# Fitting a minibinder to a CheY-like response regulator

The target was a CheY-like response regulator protein from Hyphomicrobiales, possibly a single domain of it. Its binding site combined a helix face, where methionines lay among acidic residues, with a neighbouring loop bearing positive charges.

Target sequence: MADKRTVLVVEDEEMLLSAVTMEFEDAGFAVLSAGTAEEAYGLLQGAGRVDLLFTDIRLPGQLDGWDLAERARVLHPALPVIYVTGYSAEQPRQVSESVLVMKPYRMTAIMSAAQQLGVE

Starting binder, 92 residues: QKRIKKLIRKFKKYIFRLRKAIKNAERNEDDEEAVKEKWMYYANRLEEAELFIDYLLEKVKDKELKKELLELQEELEDLKIEIEKYLKKFSQ

Predicted structure:
């Protein structure tokens, strides 16, 4: 039985979502994807296993990536989080055991963040 | 390399939408702060796209797909020139 790690990728831009999905798939992850924090939260409620949350901070809808990570930790208290952001002026609301990556990012930076969090 | 071909197609759609958004922003003048923030957003999107093209160029073996990526890279450079014109307005 393959015990495949699962990442939830939350990104509203279709091209970026596809690129990040491909990189995680190439690294051996199963990928769940969402374009809004609300959609992502629904997947977290239904998913049996999520080992990593990757989320853009700015998302369409009422919830942002900060809100999503906080709610995800209620469901999955130890879930590692990678946030991506384009603004250095935003007030960080990072959950513990998380990595913040500035845009623009290289895919290697995303994979390095996953390794830093102990997710392989 | 079917996945990479699919990604390139999505990337073309992304660039097309970005070009249209940039052109629309040229016609609309909101207050100065809103316009500046919008152009910074587009500049960041172009830098992400450039990094992504470099990433794809490292993965692609097919000569025709490389050629397509190089053409997209040229299109991104044209968009950078357009954005730089507007960012210079706000560098004063």
């Amino acid at each position: 039985m393959a015990d495949k790690r699962t990442v939830l990728v939350v990104e509203d831009e279709e091209m970026l979502l596809s690129a990040v999905t491909m990189e995680f798939e190439d690294a051996g992850f199963a990928v769940l994807s969402a374009g809004t924090a609300e959609e992502a939260y629904g997947l977290l409620q239904g998913a049996g296993r999520v080992d990593l949350l990757f989320t853009d901070i700015r998302l369409p809808g009422q919830l942002d990536g900060w809100d999503l990570a906080e709610r995800a930790r209620v469901l999955h208290p130890a879930l590692p989080v990678i946030y991506v952001t384009g603004y250095s002026a935003e007030q960080p609301r990072q959950v513990s055991e998380s990595v913040l990556v500035m845009k623009p990012y290289r895919m290697t930076a995303i994979m390095s963040a996953a390794q830093q969090l102990g997710v392989e | 390399q079917k996945r990479i071909k699919k990604l390139i197609r999505k990337f073309k759609k992304y660039i097309f939408r970005l070009r249209k958004a940039i052109k629309n922003a040229e016609r609309n003048e909101d207050d100065e702060e809103a316009v500046k923030e919008k152009w910074m957003y587009y500049a960041n999107r172009l830098e992400e796209a450039e990094l992504f093209i470099d990433y794809l160029l490292e993965k692609v073996k097919d000569k025709e797909l490389k050629k397509e990526l190089l053409e997209l890279q040229e299109e991104l450079e044209d968009l950078k020139i357009e954005i730089e014109k507007y960012l210079k307005k706000f560098s004063q």

The effects described here were computational: prediction, not an assay, supplied every structure and outcome.

Binder helix 1 ran along the target from Glu13 to Asp26, passing Met15 and Met22. Binder helix 2 met the same stretch and also reached the target's Lys103 to Met107. Each candidate was made by changing the best binder so far, called the parent sequence, and was compared with it.

## Helix 1 and the target's methionines

What Phe11→Gln did, basically, was reduce predicted binding. The binder's Phe11 had rested against the target's Met15, and with glutamine the complex could not be modelled reliably. A polar amide was probably a poor partner for that greasy side chain.

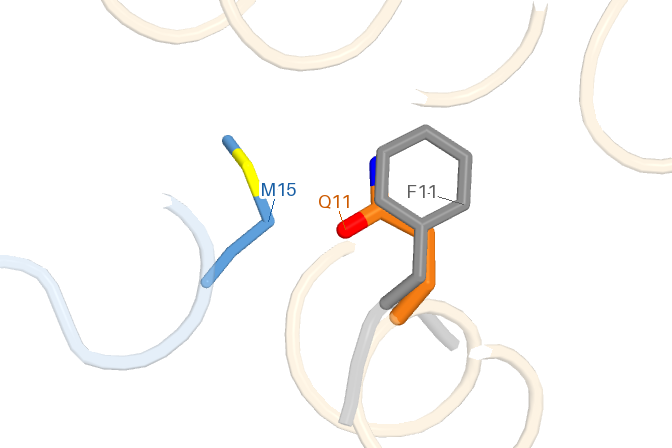
Phe11→Gln is shown beside the target's Met15, with the old side chain gray, the new one orange and target residues blue. The close-ups each come from a single predicted structure, whose polar contacts are dashed; a bond that most other predictions lack is treated as absent in the text.

When it came to Arg3→Lys with Leu51→Arg, predicted binding got worse. The binder's Arg3 had touched the target's Met22 and formed salt bridges with its Glu25 and Asp26, while Leu51 had covered the target's Pro104, Tyr105 and Arg106. No dependable arrangement emerged. Placing arginine near the target's Arg106 may have caused repulsion, but neither change was tested alone.

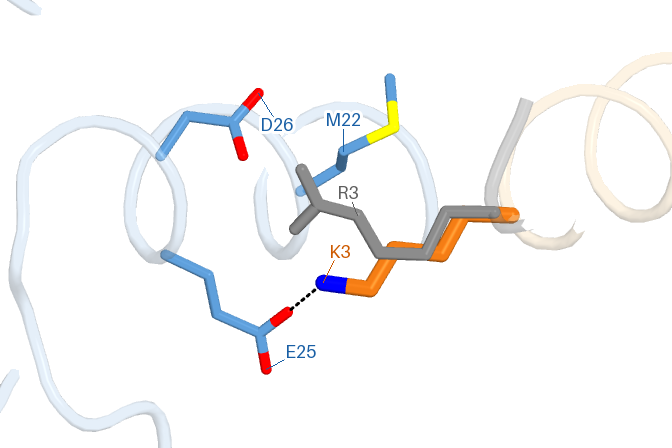
Arg3→Lys is shown with the target's Met22, Glu25 and Asp26.

Phe11→Tyr and Tyr14→Asp were evaluated together, and the result was a far looser predicted binder than the parent sequence. Both original rings had contacted the target's Met15, and binder Tyr14 also met its Glu13. The new contacts were uncertain, though adding polarity around a methionine and an acid near a glutamate could both have hurt.

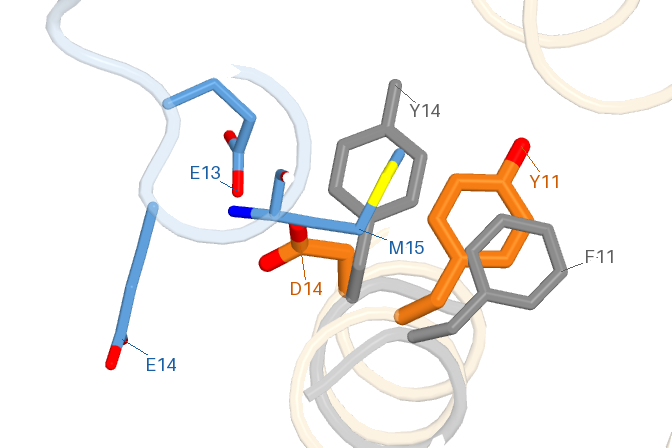
Tyr14→Asp and Phe11→Tyr are laid onto the earlier design's pose beside the target's Glu13, Glu14 and Met15.

The binder bearing Phe11→Ile and Leu46→Ala was predicted to engage the target more tightly, and it became the parent sequence. Ile11 preserved the nonpolar contact with the target's Met15, while position 46 had no lasting contact before or after. Elsewhere, binder Lys13 gained a salt bridge to target Glu14 and binder Lys59 reached target Met22, although binder Leu7 left target Ala19. The credit could not be divided between the two changes.

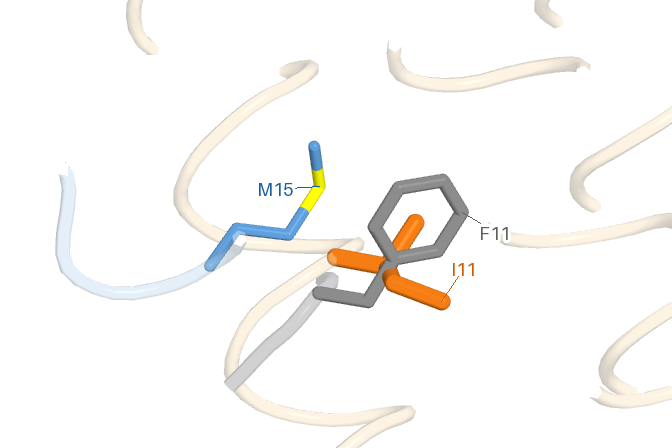
Phe11→Ile is shown against the target's Met15.

Lys13→Gln likely left complex formation about the same, according to the prediction, and was not kept. It removed the newly gained salt bridge with the target's Glu14, suggesting that this pairing contributed little.

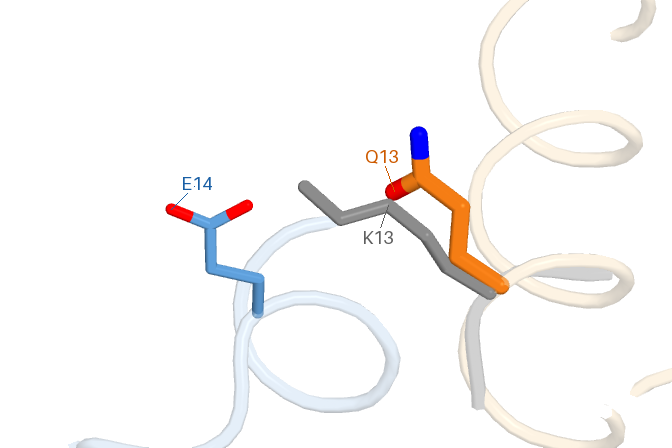
Lys13→Gln is shown beside the target's Glu14.

## Helix 2 and the target's loop

Leu51→Trp, set against the parent sequence, was far weaker in predicted binding. Leucine had spanned the target's Pro104, Tyr105 and Arg106. Tryptophan instead met the target's Leu16, Tyr105 and Met107 and hydrogen-bonded to the Tyr105 backbone. Contacts on binder helix 1 also slipped, so the bulky ring may have shifted how the binder sat.

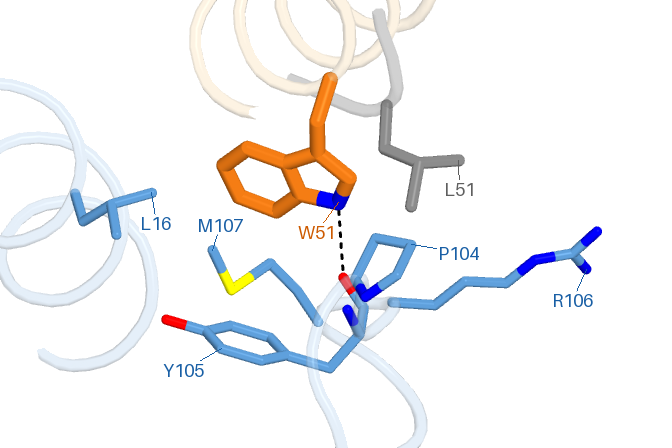
Leu51→Trp is shown among the target's Leu16, Pro104, Tyr105, Arg106 and Met107.

What Leu51→Met did was lower predicted affinity. Methionine retained the target's Pro104 and Tyr105 but traded its Arg106 for Leu16, and binder Leu7 lost target Ser18 and Met22. Being hydrophobic was apparently insufficient here, and leucine's branched shape seemed to fit the loop better.

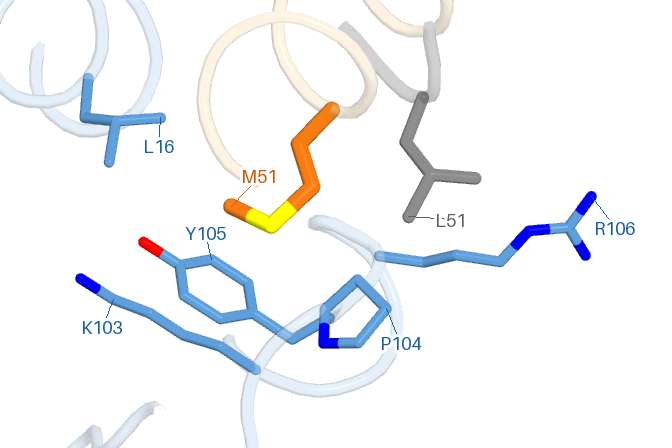
Leu51→Met is shown with the target's Leu16 and Lys103 through Arg106.

As for Glu48→Ser with Lys59→Leu, predicted binding stayed about where it was, and so did the parent sequence. Ser48 only grazed the target's Pro104, against which glutamate had rested. Leu59 gave up a salt bridge to the target's Asp26 and scarcely reached its Met22. New polar links, from binder Asn44 to the target's Lys103 backbone and from binder Arg45 to target Glu13, may have compensated.

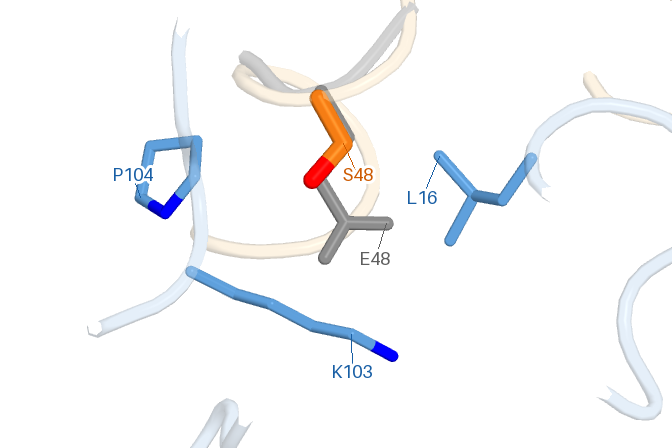
Glu48→Ser is shown near the target's Leu16, Lys103 and Pro104.

## Polar contacts on both helices

Lys10→Arg and Glu48→Ala were evaluated next, giving a much looser binder in the prediction. The binder's Lys10 had made a salt bridge to target Glu14 and a hydrogen bond to target Ser18, while Glu48 had leaned on target Pro104. The candidate could not be placed with confidence. Arginine preserved the charge, so its different geometry, the shortening at position 48, or both may have been responsible.

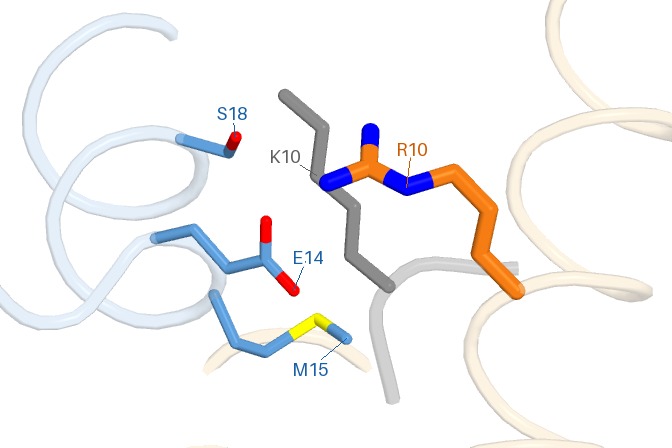
Lys10→Arg is shown with the target's Glu14, Met15 and Ser18.

The binder bearing Asn44→Leu and Glu48→Lys was expected to engage the target far less tightly than the parent sequence. Both original residues had lain by the target's Pro104, with Asn44 just brushing it. Reversing a charge near the target's Lys103 was a plausible cause, but there was no trustworthy complex to inspect, and the leucine could also have contributed.

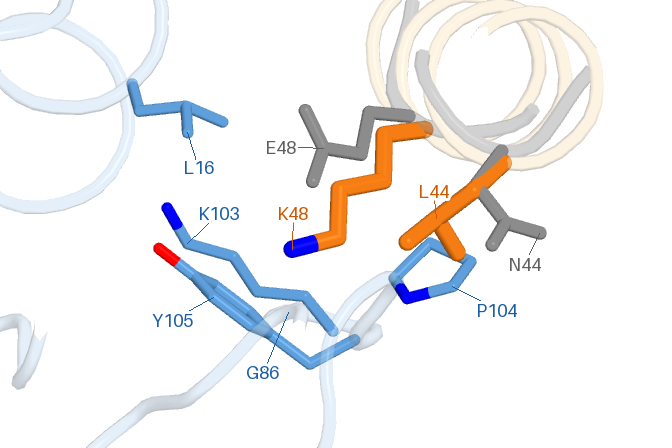
Glu48→Lys and Asn44→Leu are laid onto the earlier design's pose near the target's Leu16, Gly86 and Lys103 through Tyr105.

Lys10→Tyr with Tyr55→Val likely disfavored complex formation, and by a large computed margin. The binder's Tyr55 had lain across the target's Met22, Glu23 and Met107, hydrogen-bonding to Glu23. Valine lacked that reach and hydroxyl, and tyrosine at position 10 could not replace lysine's salt bridge. Either loss might explain why no convincing complex emerged.

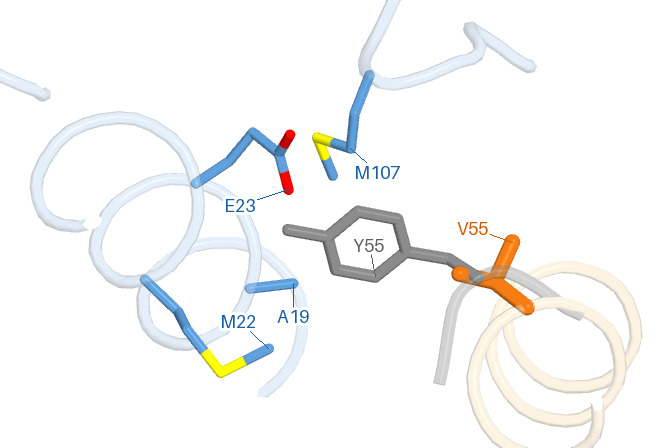
Tyr55→Val is shown among the target's Ala19, Met22, Glu23 and Met107.

## Along the target's helix

Arg17→His, compared with the parent sequence, was roughly equivalent in predicted binding and was not retained. Arginine's salt bridge from helix 1 to the target's Glu13 disappeared, and histidine found no stable partner. This charge pair, too, appeared dispensable.

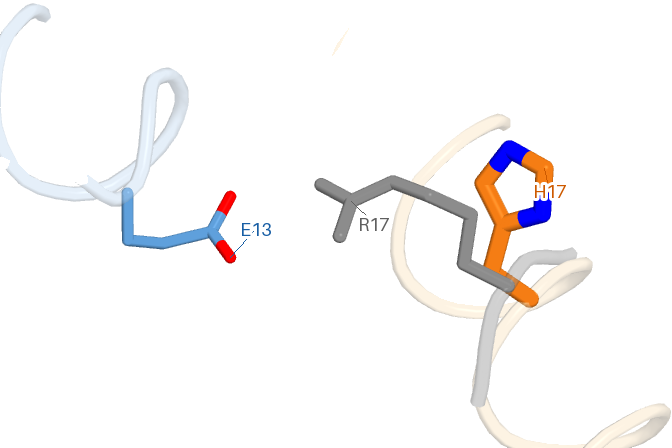
Arg17→His is shown beside the target's Glu13.

What Leu7→Ile did was boost predicted binding, and it was carried forward. Leucine had touched the target's Ser18 and Met22, whereas isoleucine touched only Met22. On helix 2, binder Leu56 replaced Lys59 against that methionine, and binder Glu48 reached target Leu16. The local contacts did not explain the gain, though moving the side chain's branch may have let both helices settle differently.

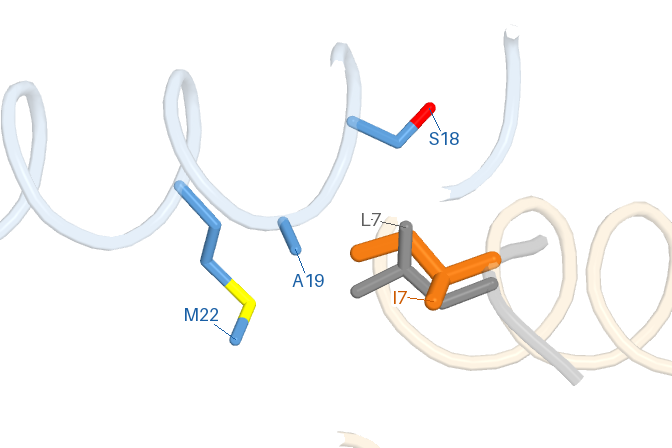
Leu7→Ile is shown with the target's Ser18, Ala19 and Met22.

When it came to Tyr14→Met with Lys59→Tyr, modelled binding got worse. The binder's Tyr14 had rested on the target's Glu13 and Met15, which methionine merely skimmed. Position 59 went from marginal contact to nothing steady, and binder Ala49 lost target Met15. Thinner coverage of that methionine was a reasonable explanation, although the changes were not separated.

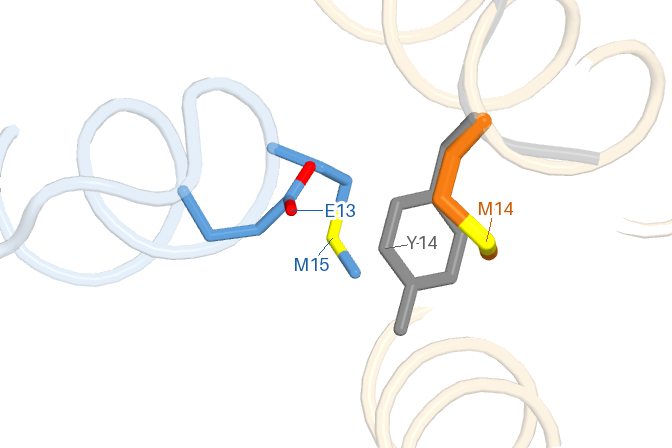
Tyr14→Met is shown beside the target's Glu13 and Met15.

## Helix 2 across the site

Leu51→Glu was evaluated alone, and the result was a looser predicted binder than the parent sequence. Glutamate formed a salt bridge with the target's Arg106 but abandoned its Pro104 and Tyr105. Binder Arg3 also lost target Met22 and Asp26. Like tryptophan and methionine, glutamate failed to span all three loop residues, which apparently mattered more than matching a charge.

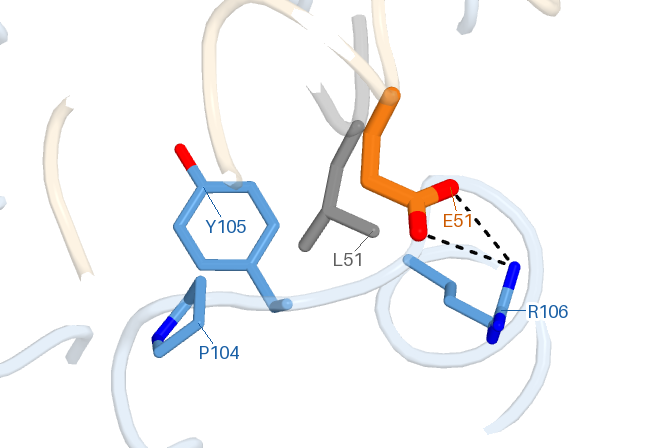
Leu51→Glu is shown with the target's Pro104, Tyr105 and Arg106.

The binder bearing Phe52→Ile engaged the target more tightly in the prediction and became the parent sequence. Isoleucine kept the target's Met15 and Ala19 and added its Leu16. Binder Ile4 now reached target Met22, and binder Ile7 reached target Ser18 and Ala19, although binder Tyr14 and Arg17 left target Glu13. Removing the ring may have allowed closer nonpolar packing.

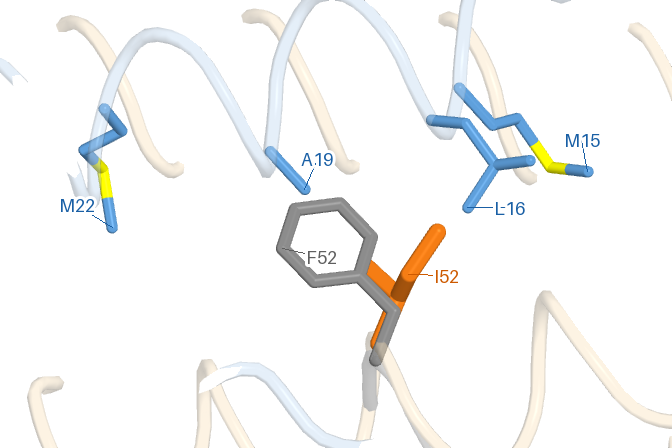
Phe52→Ile is shown among the target's Met15, Leu16, Ala19 and Met22.

Ile52→Val likely left complex formation little affected, as computed, so isoleucine stayed. Valine held the target's Met15 and Ala19 but missed its Leu16, while binder Tyr14 and Arg17 regained target Glu13. A compact branched side chain therefore seemed more important than the Leu16 contact itself.

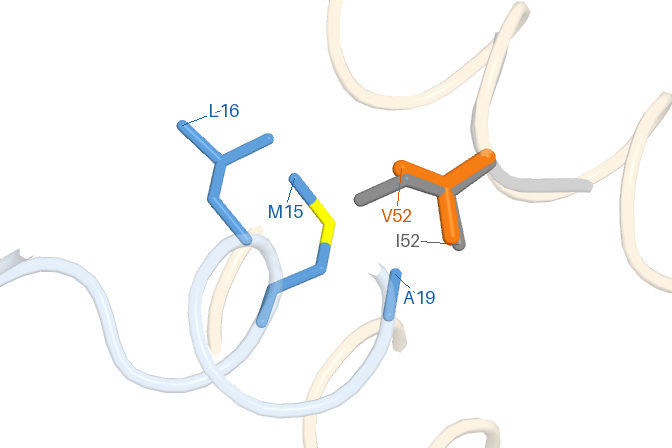
Ile52→Val is shown with the target's Met15, Leu16 and Ala19.

Tyr41→His with Glu48→Tyr, versus the parent sequence, gave weaker predicted binding. Histidine lost the hydrogen bond that binder Tyr41 had made to target Glu13. Tyr48 lay against the target's Leu16, Lys103 and Pro104 but lacked glutamate's salt bridge to Lys103. The added packing apparently did not repay one or both polar losses.

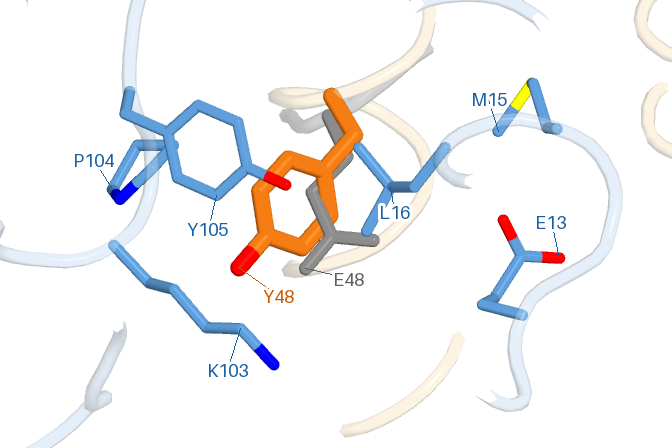
Glu48→Tyr is shown among target residues including Leu16, Lys103 and Pro104.

What Asp54→Pro did was sharply reduce predicted binding. The binder's Asp54 had formed a salt bridge with the target's Arg106, and proline made no persistent contact. Because proline lacks the backbone hydrogen needed for helical bonding, it probably disturbed helix 2 as well.

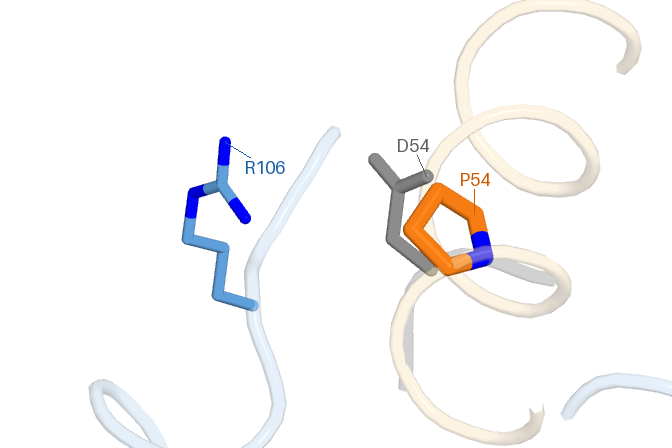
Asp54→Pro is shown beside the target's Arg106.

## The interface as a whole

The best design carried Leu7→Ile, Phe11→Ile, Leu46→Ala and Phe52→Ile. It was predicted to bind far better than the starting binder, with a confidently modelled interface.

Final sequence: QKRIKKIIRKIKKYIFRLRKAIKNAERNEDDEEAVKEKWMYYANRAEEAELIIDYLLEKVKDKELKKELLELQEELEDLKIEIEKYLKKFSQ

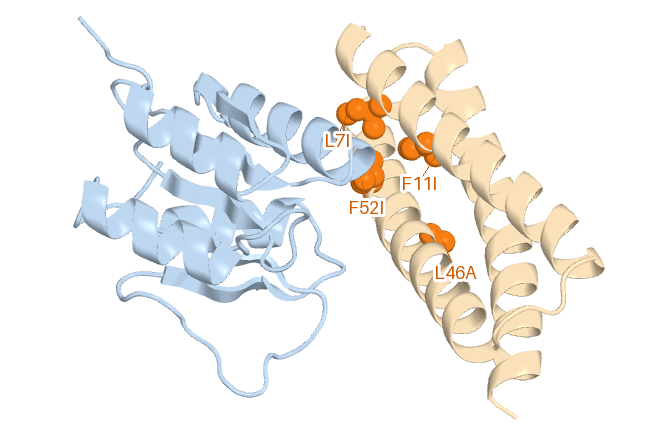
The final complex is shown with the target pale blue, the binder pale orange and side chains that differ from the start as orange spheres.

The predictions favored compact, branched nonpolar side chains over the target's Met15, Leu16, Ala19 and Met22: isoleucine at binder positions 7 and 52, with valine comparable at 52. Isoleucine also suited position 11, though it was tested only alongside Leu46→Ala. Against the target's loop, leucine was the best residue tried at binder position 51.

Around this core, the predictions supported keeping the binder's aromatic Tyr14, Tyr41 and Tyr55, its basic Arg3 and Lys10 facing target acids, and its acidic Glu48 and Asp54 facing target Lys103 and Arg106. Most of that evidence came from paired changes, and serine was tolerated at position 48 in one pair. The salt bridges from binder positions 13 and 17 appeared optional. The predictions disfavored a polar residue at position 11, bulk or charge at 51 and proline within helix 2, and, less certainly, an acid at 14 or a positive charge at 48.